Student: How can a binder grip a site where acidic and polar side chains crowd around a few nonpolar ones? The target is a GntR family transcriptional regulator from Actinomycetes, possibly just one domain, and the binder is a nanobody, numbered sequentially along its chain.

Target: MFDDTRPIFLQLADRVANDVLRGVYEEEQQVPSTNELAAYLRINPATAGKALNRLVDAGVLYKKRGIGMFVSTGAKALIADERQQAFVDRYVVPLIAEAGTLGLSTPDIVRLIEQKAKESAQ

Starting nanobody: QVQLQESGGGLVQAGGSLRLSCAASGSISSTNLMGWYRQAPGKEREFVAGIFSLGNTAYADSVKGRFTISRDNAKNTVYLQMNSLKPEDTAVYYCAVKNINLLSDDDDDDLFKIYWGQGTQVTVSS

This is the structural model for those sequences.
Amino acid sequence: MFDDTRPIFLQLADRVANDVLRGVYEEEQQVPSTNELAAYLRINPATAGKALNRLVDAGVLYKKRGIGMFVSTGAKALIADERQQAFVDRYVVPLIAEAGTLGLSTPDIVRLIEQKAKESAQ
Amino acid sequence: QVQLQESGGGLVQAGGSLRLSCAASGSISSTNLMGWYRQAPGKEREFVAGIFSLGNTAYADSVKGRFTISRDNAKNTVYLQMNSLKPEDTAVYYCAVKNINLLSDDDDDDLFKIYWGQGTQVTVSS
């Protein structure tokens, strides 16, 4: 299901990338065609095409002429690295900045993380 | 602009080893791939190995177990250790740096920009 806060082609690109990261599509596996995705998701084929072409440009997918699109070798590592960098930017950088204003050292931060991680484990 | 300087190619007998290096200068996105591609005569350029900014690696199946990629972020340098070389490894090896901004909401031309080195010849004699 797509929301209206972002263009549909970006949301679709994210979903396909997530499927690659989770192993739904293995590296070198053929992914559904533009028309198959458009029909399944009930979206405009041009929108599905834009999403898949973005993934080709990023190096997540590659085209075999006359056959279709396939997951690139290295696609999992590419997506994992970008998601880890986003995690660092969204959570770790602000954490370090706030800790600095509170006088917490890096060892203090690590201790707190370890403590809270234990509390979250059932 | 990113400038790439490769070194370490040459002629080696089958079973031998070579180490390629590539130093990058200029502006690189925070999420990036540094790595190696190769092109044999009459063939398309193919991915060999890559290492991402946080250390995730990828290898082509044909080189797994024989090649090891590493990076020194302080020097912006990537290394490819090539062991157990075979004649089919003969190619021009290109260093590459690729911007990766897949999660960006932008549609900018530079989101996935690739910068290429000049290439270094690796020749493996039988």

Tutor: It has to cover nonpolar surface while leaving charged groups a partner or access to water. All structures and outcomes here are computed predictions, not experimental measurements. Initially, the binder's CDR2 lies along the target helix bearing Ala77, Leu78 and Asp81, while CDR3 reaches the target's Glu82, Arg54 and Arg6. Each round is compared with the running best.

Student: What does L54H do in CDR2?

Tutor: It ranks far worse. The binder's Leu54 rests against the target's Asp81, Gln84 and Gln85, and its backbone hydrogen-bonds to Asp81. Histidine yields no reliable pose; perhaps a rigid, polar ring fits that surface poorly.

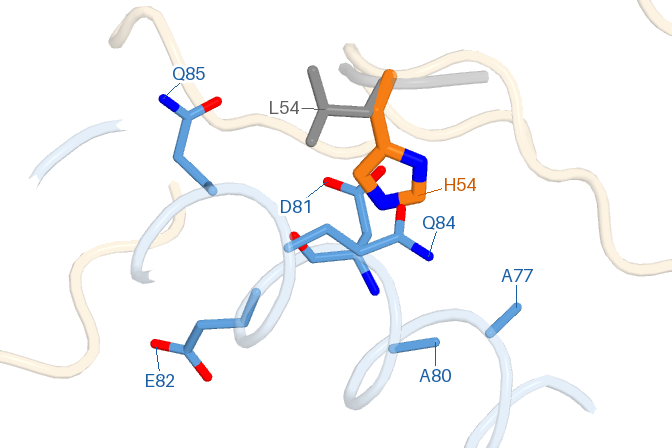
L54H laid onto the earlier pose near target Asp81, Gln84 and Gln85, with the old side chain gray, the new one orange and target residues blue. In every panel, a dashed line is a polar contact in that particular model; the text goes by what most predictions agree on, which may be fewer bonds.

Student: And S30A in CDR1 with Y59N in CDR2?

Tutor: The pair ranks worse, and its placement is uncertain. The binder's Ser30 has no lasting contact and Tyr59 only grazes the target's Thr73, so the contacts explain little and neither mutation can be singled out.

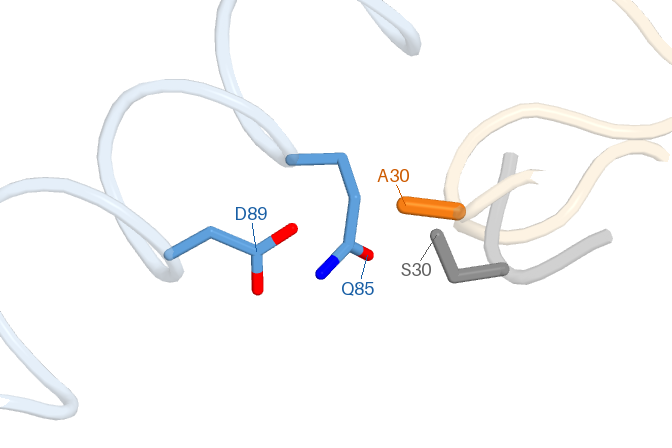
S30A with target Gln85 and Asp89.

Student: What about D106L in CDR3?

Tutor: It is expected to hurt. The binder's Asp106 hydrogen-bonds to the target's Arg54 through its backbone. Leucine could do that too, yet no clear pose emerges. A greasy side chain may unsettle this very acidic stretch of loop.

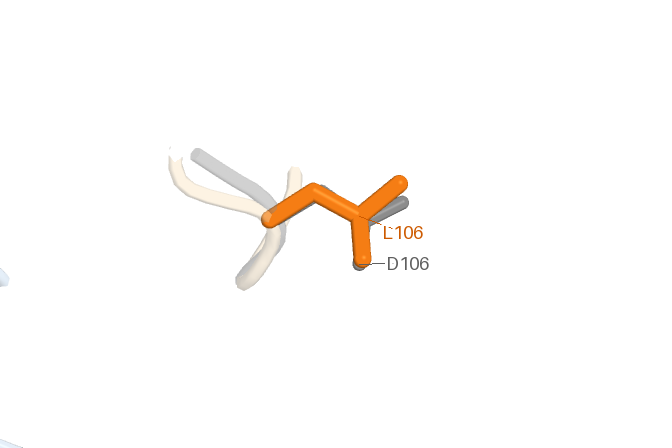
D106L, with no target residue close enough to draw.

Student: How does L54D fare?

Tutor: The modelled interface deteriorates sharply, with no dependable pose. Aspartate shortens the binder's side chain and would put a negative charge beside the target's Asp81, so repulsion and lost packing are both plausible causes.

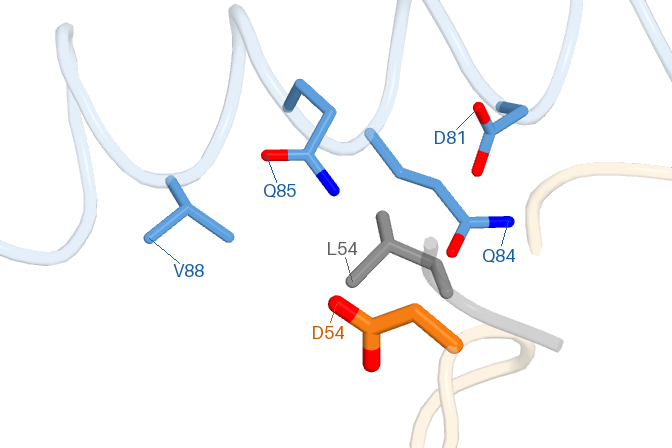
L54D with target Asp81, Gln84, Gln85 and Val88.

Student: What happens with T31S in CDR1?

Tutor: It ranks better and becomes the running best. The binder's Thr31 simply leans on the target's Glu82, whereas Ser31 hydrogen-bonds to it. The binder's Leu102 also gains packing against Glu82. Dropping the methyl group probably frees the hydroxyl to face the carboxylate.

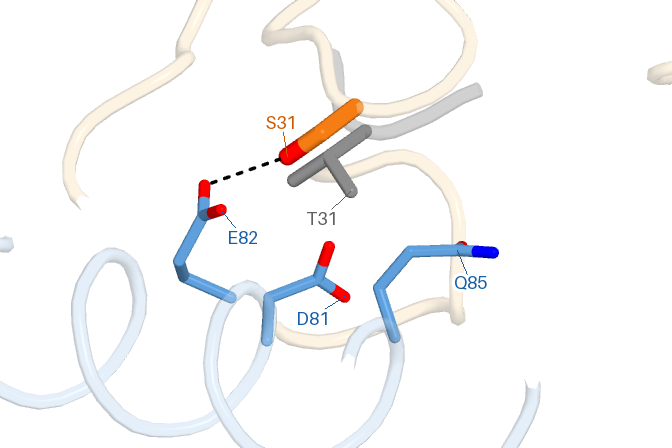
T31S with target Asp81, Glu82 and Gln85.

Student: Suppose L54I is combined with S104T in CDR3?

Tutor: Together they rank far worse, without a trustworthy pose. The original binder residues both make backbone hydrogen bonds, Leu54 to the target's Asp81 and Ser104 to its Arg54. Both replacements branch next to the backbone and might disturb those bonds, but their effects cannot be separated.

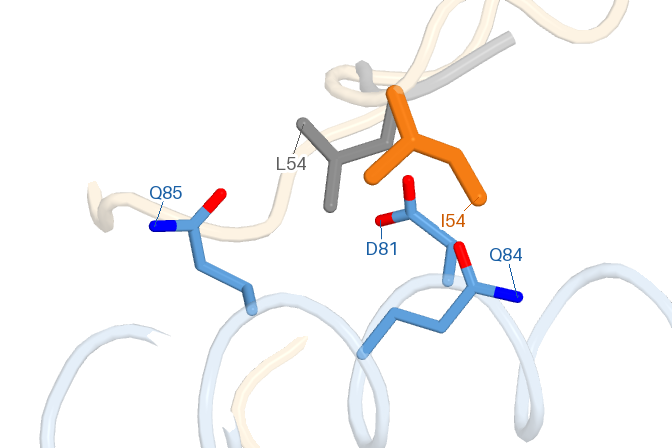
L54I with target Asp81, Gln84 and Gln85.

Student: And S30F together with D105N in CDR3?

Tutor: This is expected to hurt considerably, and the pose is unresolved. The binder's Ser30 only brushes the target's Gln85, while Asp105 forms a salt bridge with the target's Arg6 and lies against Leu10. Either the new bulk or the lost charge could be responsible.

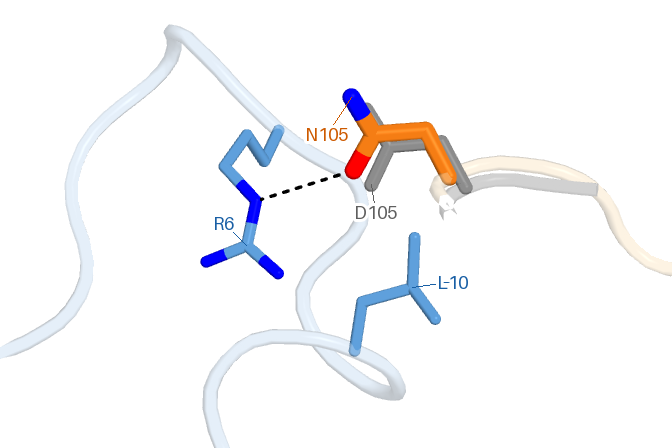
D105N in the double mutant, with target Arg6 and Leu10.

Student: What comes of L111F, also in CDR3?

Tutor: It ranks far worse, with no convincing placement. The binder's Leu111 hardly reaches the target's Arg54, so lost contacts do not account for this. The larger ring may disrupt the loop's own shape.

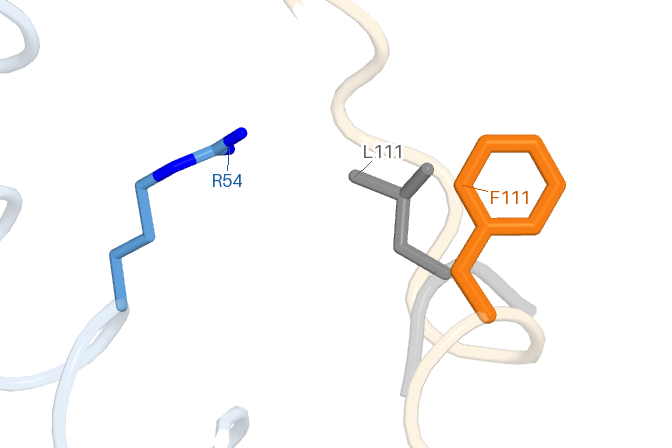
L111F with target Arg54.

Student: What does D105N do alone?

Tutor: The ranking is about the same, so it is not kept. The binder's Asn105 replaces the salt bridge to the target's Arg6 with a hydrogen bond and loses the packing on Leu10. The charge looks dispensable, which points to S30F, alone or in combination, as that pair's problem.

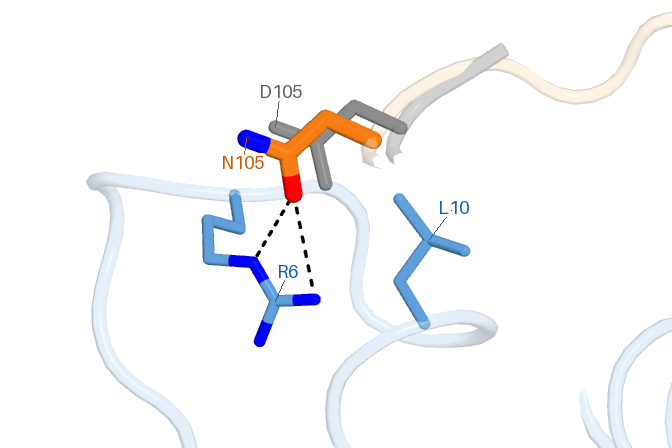
D105N alone, with target Arg6 and Leu10.

Student: How about N56T in CDR2?

Tutor: The modelled interface is no better or worse overall, and Asn56 stays. This binder asparagine touches the target's Ala77 and hydrogen-bonds to Asp81 and Gln84; threonine holds none of these contacts. CDR1 may compensate: Ser30 settles against the target's Gln85, and Ser31 trades its bond to the Glu82 side chain for bonds to Asp81 and the Glu82 backbone.

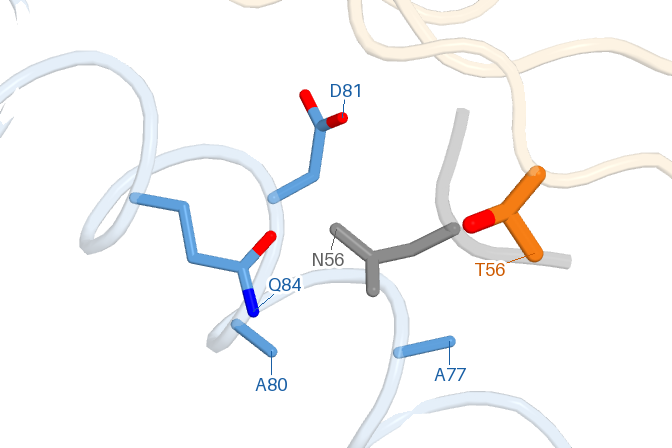
N56T with target Ala77, Asp81 and Gln84.

Student: And F52I in the same loop?

Tutor: It ranks about level and is not carried forward. The binder's Phe52 covers the target's Ala77, Leu78 and Asp81, while isoleucine misses Leu78. The binder's Ser31 and Ser53 each lose a hydrogen bond, but Leu102 gains packing on the target's Ala58 and Val60, possibly balancing the losses.

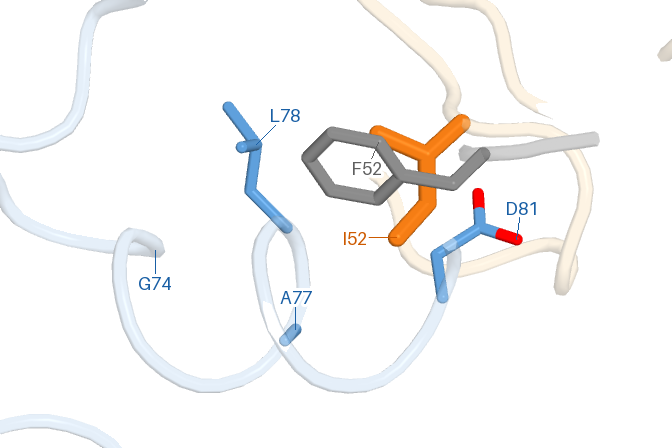
F52I with target Ala77, Leu78 and Asp81.

Student: What about S30R with M34R, both in CDR1?

Tutor: The modelled interface improves, and both join the running best. Where the binder's Ser30 barely reaches the target's Gln85, Arg30 hydrogen-bonds to it and forms a salt bridge with Asp89. Ser31 also bonds to Gln85, though Ser53 loses a bond to Asp81. Binder position 34 has no stable target contact before or after. Arginine's reach and charge make position 30 the likelier contributor, but neither mutation is tested alone.

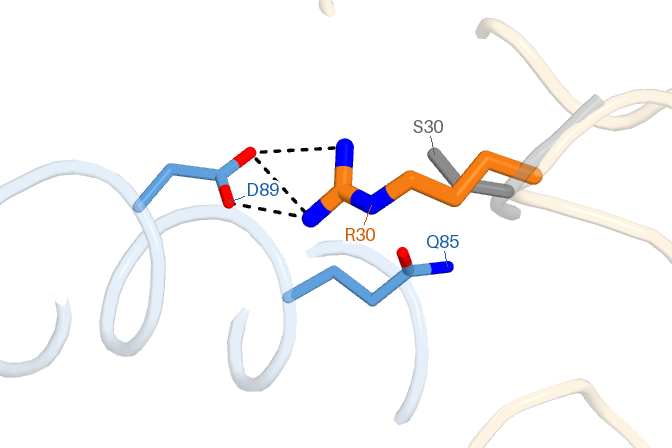
S30R with target Gln85 and Asp89.

Student: What does L54Q do on that background?

Tutor: It ranks far worse. The binder's Gln54 only skims the target's Asp81, Gln84 and Gln85, and the backbone bond to Asp81 disappears. Ser31 loses its bonds to the target's Glu82 and Gln85, although Ser53 gains others. Polar neighbours apparently do not call for a polar partner here, perhaps because leucine packs against their carbon-rich portions.

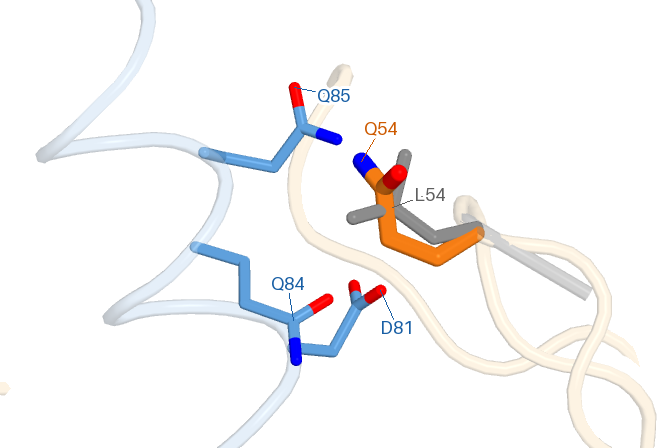
L54Q with target Asp81, Gln84 and Gln85, the old binder laid onto the new pose.

Student: And L54M?

Tutor: This mutation is expected to help, and it enters the running best. The binder's Met54 keeps leucine's backbone bond to the target's Asp81 and its packing on Asp81, Gln84 and Gln85. Since the partners are unchanged, the gain is not explained by new contacts. A flexible, nonpolar chain may simply fit more snugly.

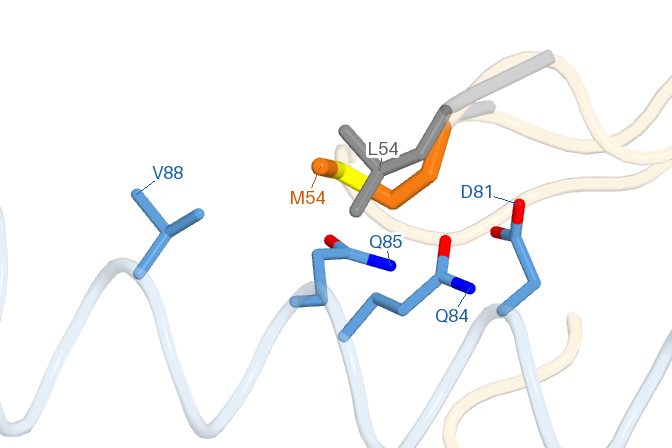
L54M with target Asp81, Gln84, Gln85 and Val88.

Student: What is the effect of D106Q?

Tutor: The ranking hardly moves, and Asp106 stays. By now this binder residue only grazes the target's Arg54, and glutamine makes no persistent contact. Set beside D106L, this suggests that polarity matters more than charge here, although the backgrounds differ.

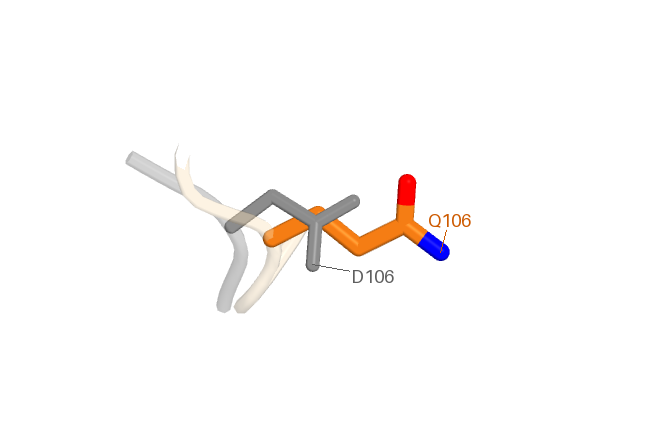
D106Q, with no target residue near enough to show.

Student: How does S104D compare?

Tutor: It is expected neither to help nor to hurt, and is left out. The binder's Asp104 keeps serine's backbone hydrogen bond to the target's Arg54 but adds no salt bridge. Neighbouring Leu103 gains a backbone bond to the target's Glu82, with no evident benefit. The contact at 104 uses the main chain, which may explain the tolerance.

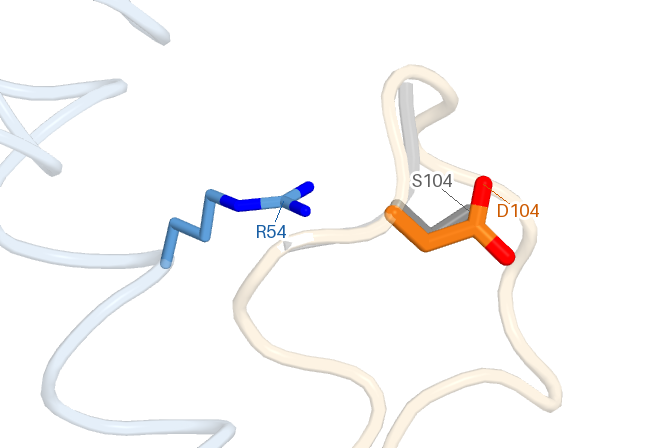
S104D with target Arg54.

Student: What about I100D in CDR3?

Tutor: The modelled interface deteriorates badly. The binder's Ile100 sits against the target's Leu78 and Glu82. Aspartate touches both but brings its negative charge close to Glu82, probably repelling it while making a poor partner for leucine. The binder's Ser31 also loses its bonds to Glu82 and Gln85, and Leu102 its packing on Glu82.

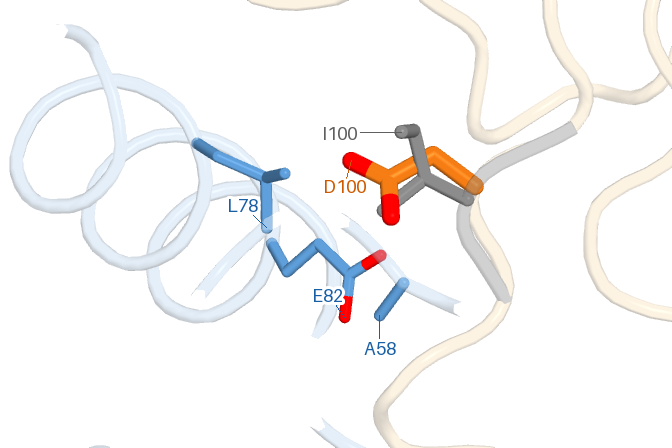
I100D with target Ala58, Leu78 and Glu82.

Student: Which design comes out best overall?

Tutor: The one carrying S30R, T31S, M34R and L54M. It ranks far better than the start, and its interface is predicted with confidence.

Final nanobody: QVQLQESGGGLVQAGGSLRLSCAASGSISRSNLRGWYRQAPGKEREFVAGIFSMGNTAYADSVKGRFTISRDNAKNTVYLQMNSLKPEDTAVYYCAVKNINLLSDDDDDDLFKIYWGQGTQVTVSS

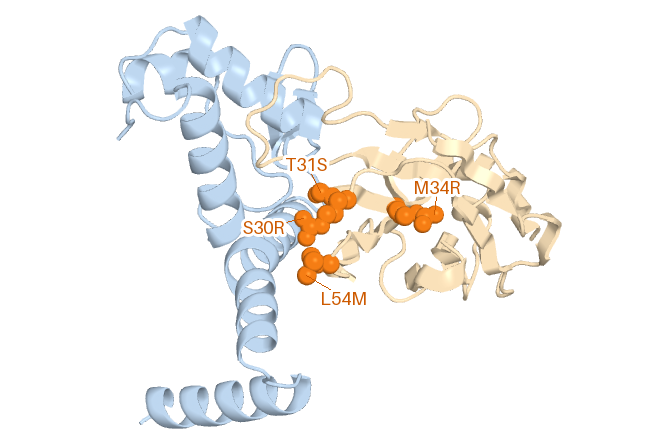
The final complex, with the target pale blue, the binder pale orange and side chains that differ from the start as orange spheres.

Student: So what does this target want from a binder?

Tutor: The predictions favor a close fit along the target helix from Ala77 to Asp89. At binder position 54 they prefer a flexible, nonpolar side chain against Asp81, Gln84 and Gln85, methionine ahead of leucine. They favor serine at 31 for hydrogen bonds to Glu82 and Gln85, and nonpolar residues at 52 and 100 over Ala77 and Leu78. Arginine at 30 reaches Asp89, though its benefit is seen only alongside Arg34.

On the other side, the binder's Lys98 and Phe112 contact the target's Asp57 and Ala58, and the backbone at 102 and 104 bonds to the target's Arg54, although Lys98, Leu102 and Phe112 are never varied. Binder positions 56, 104, 105 and 106 tolerate the polar replacements tried singly.

The predictions disfavor acids at binder positions 54 and 100, beside the target's Asp81 and Glu82. They also argue against histidine or glutamine at 54, leucine at 106, and phenylalanine at 111 and probably at 30.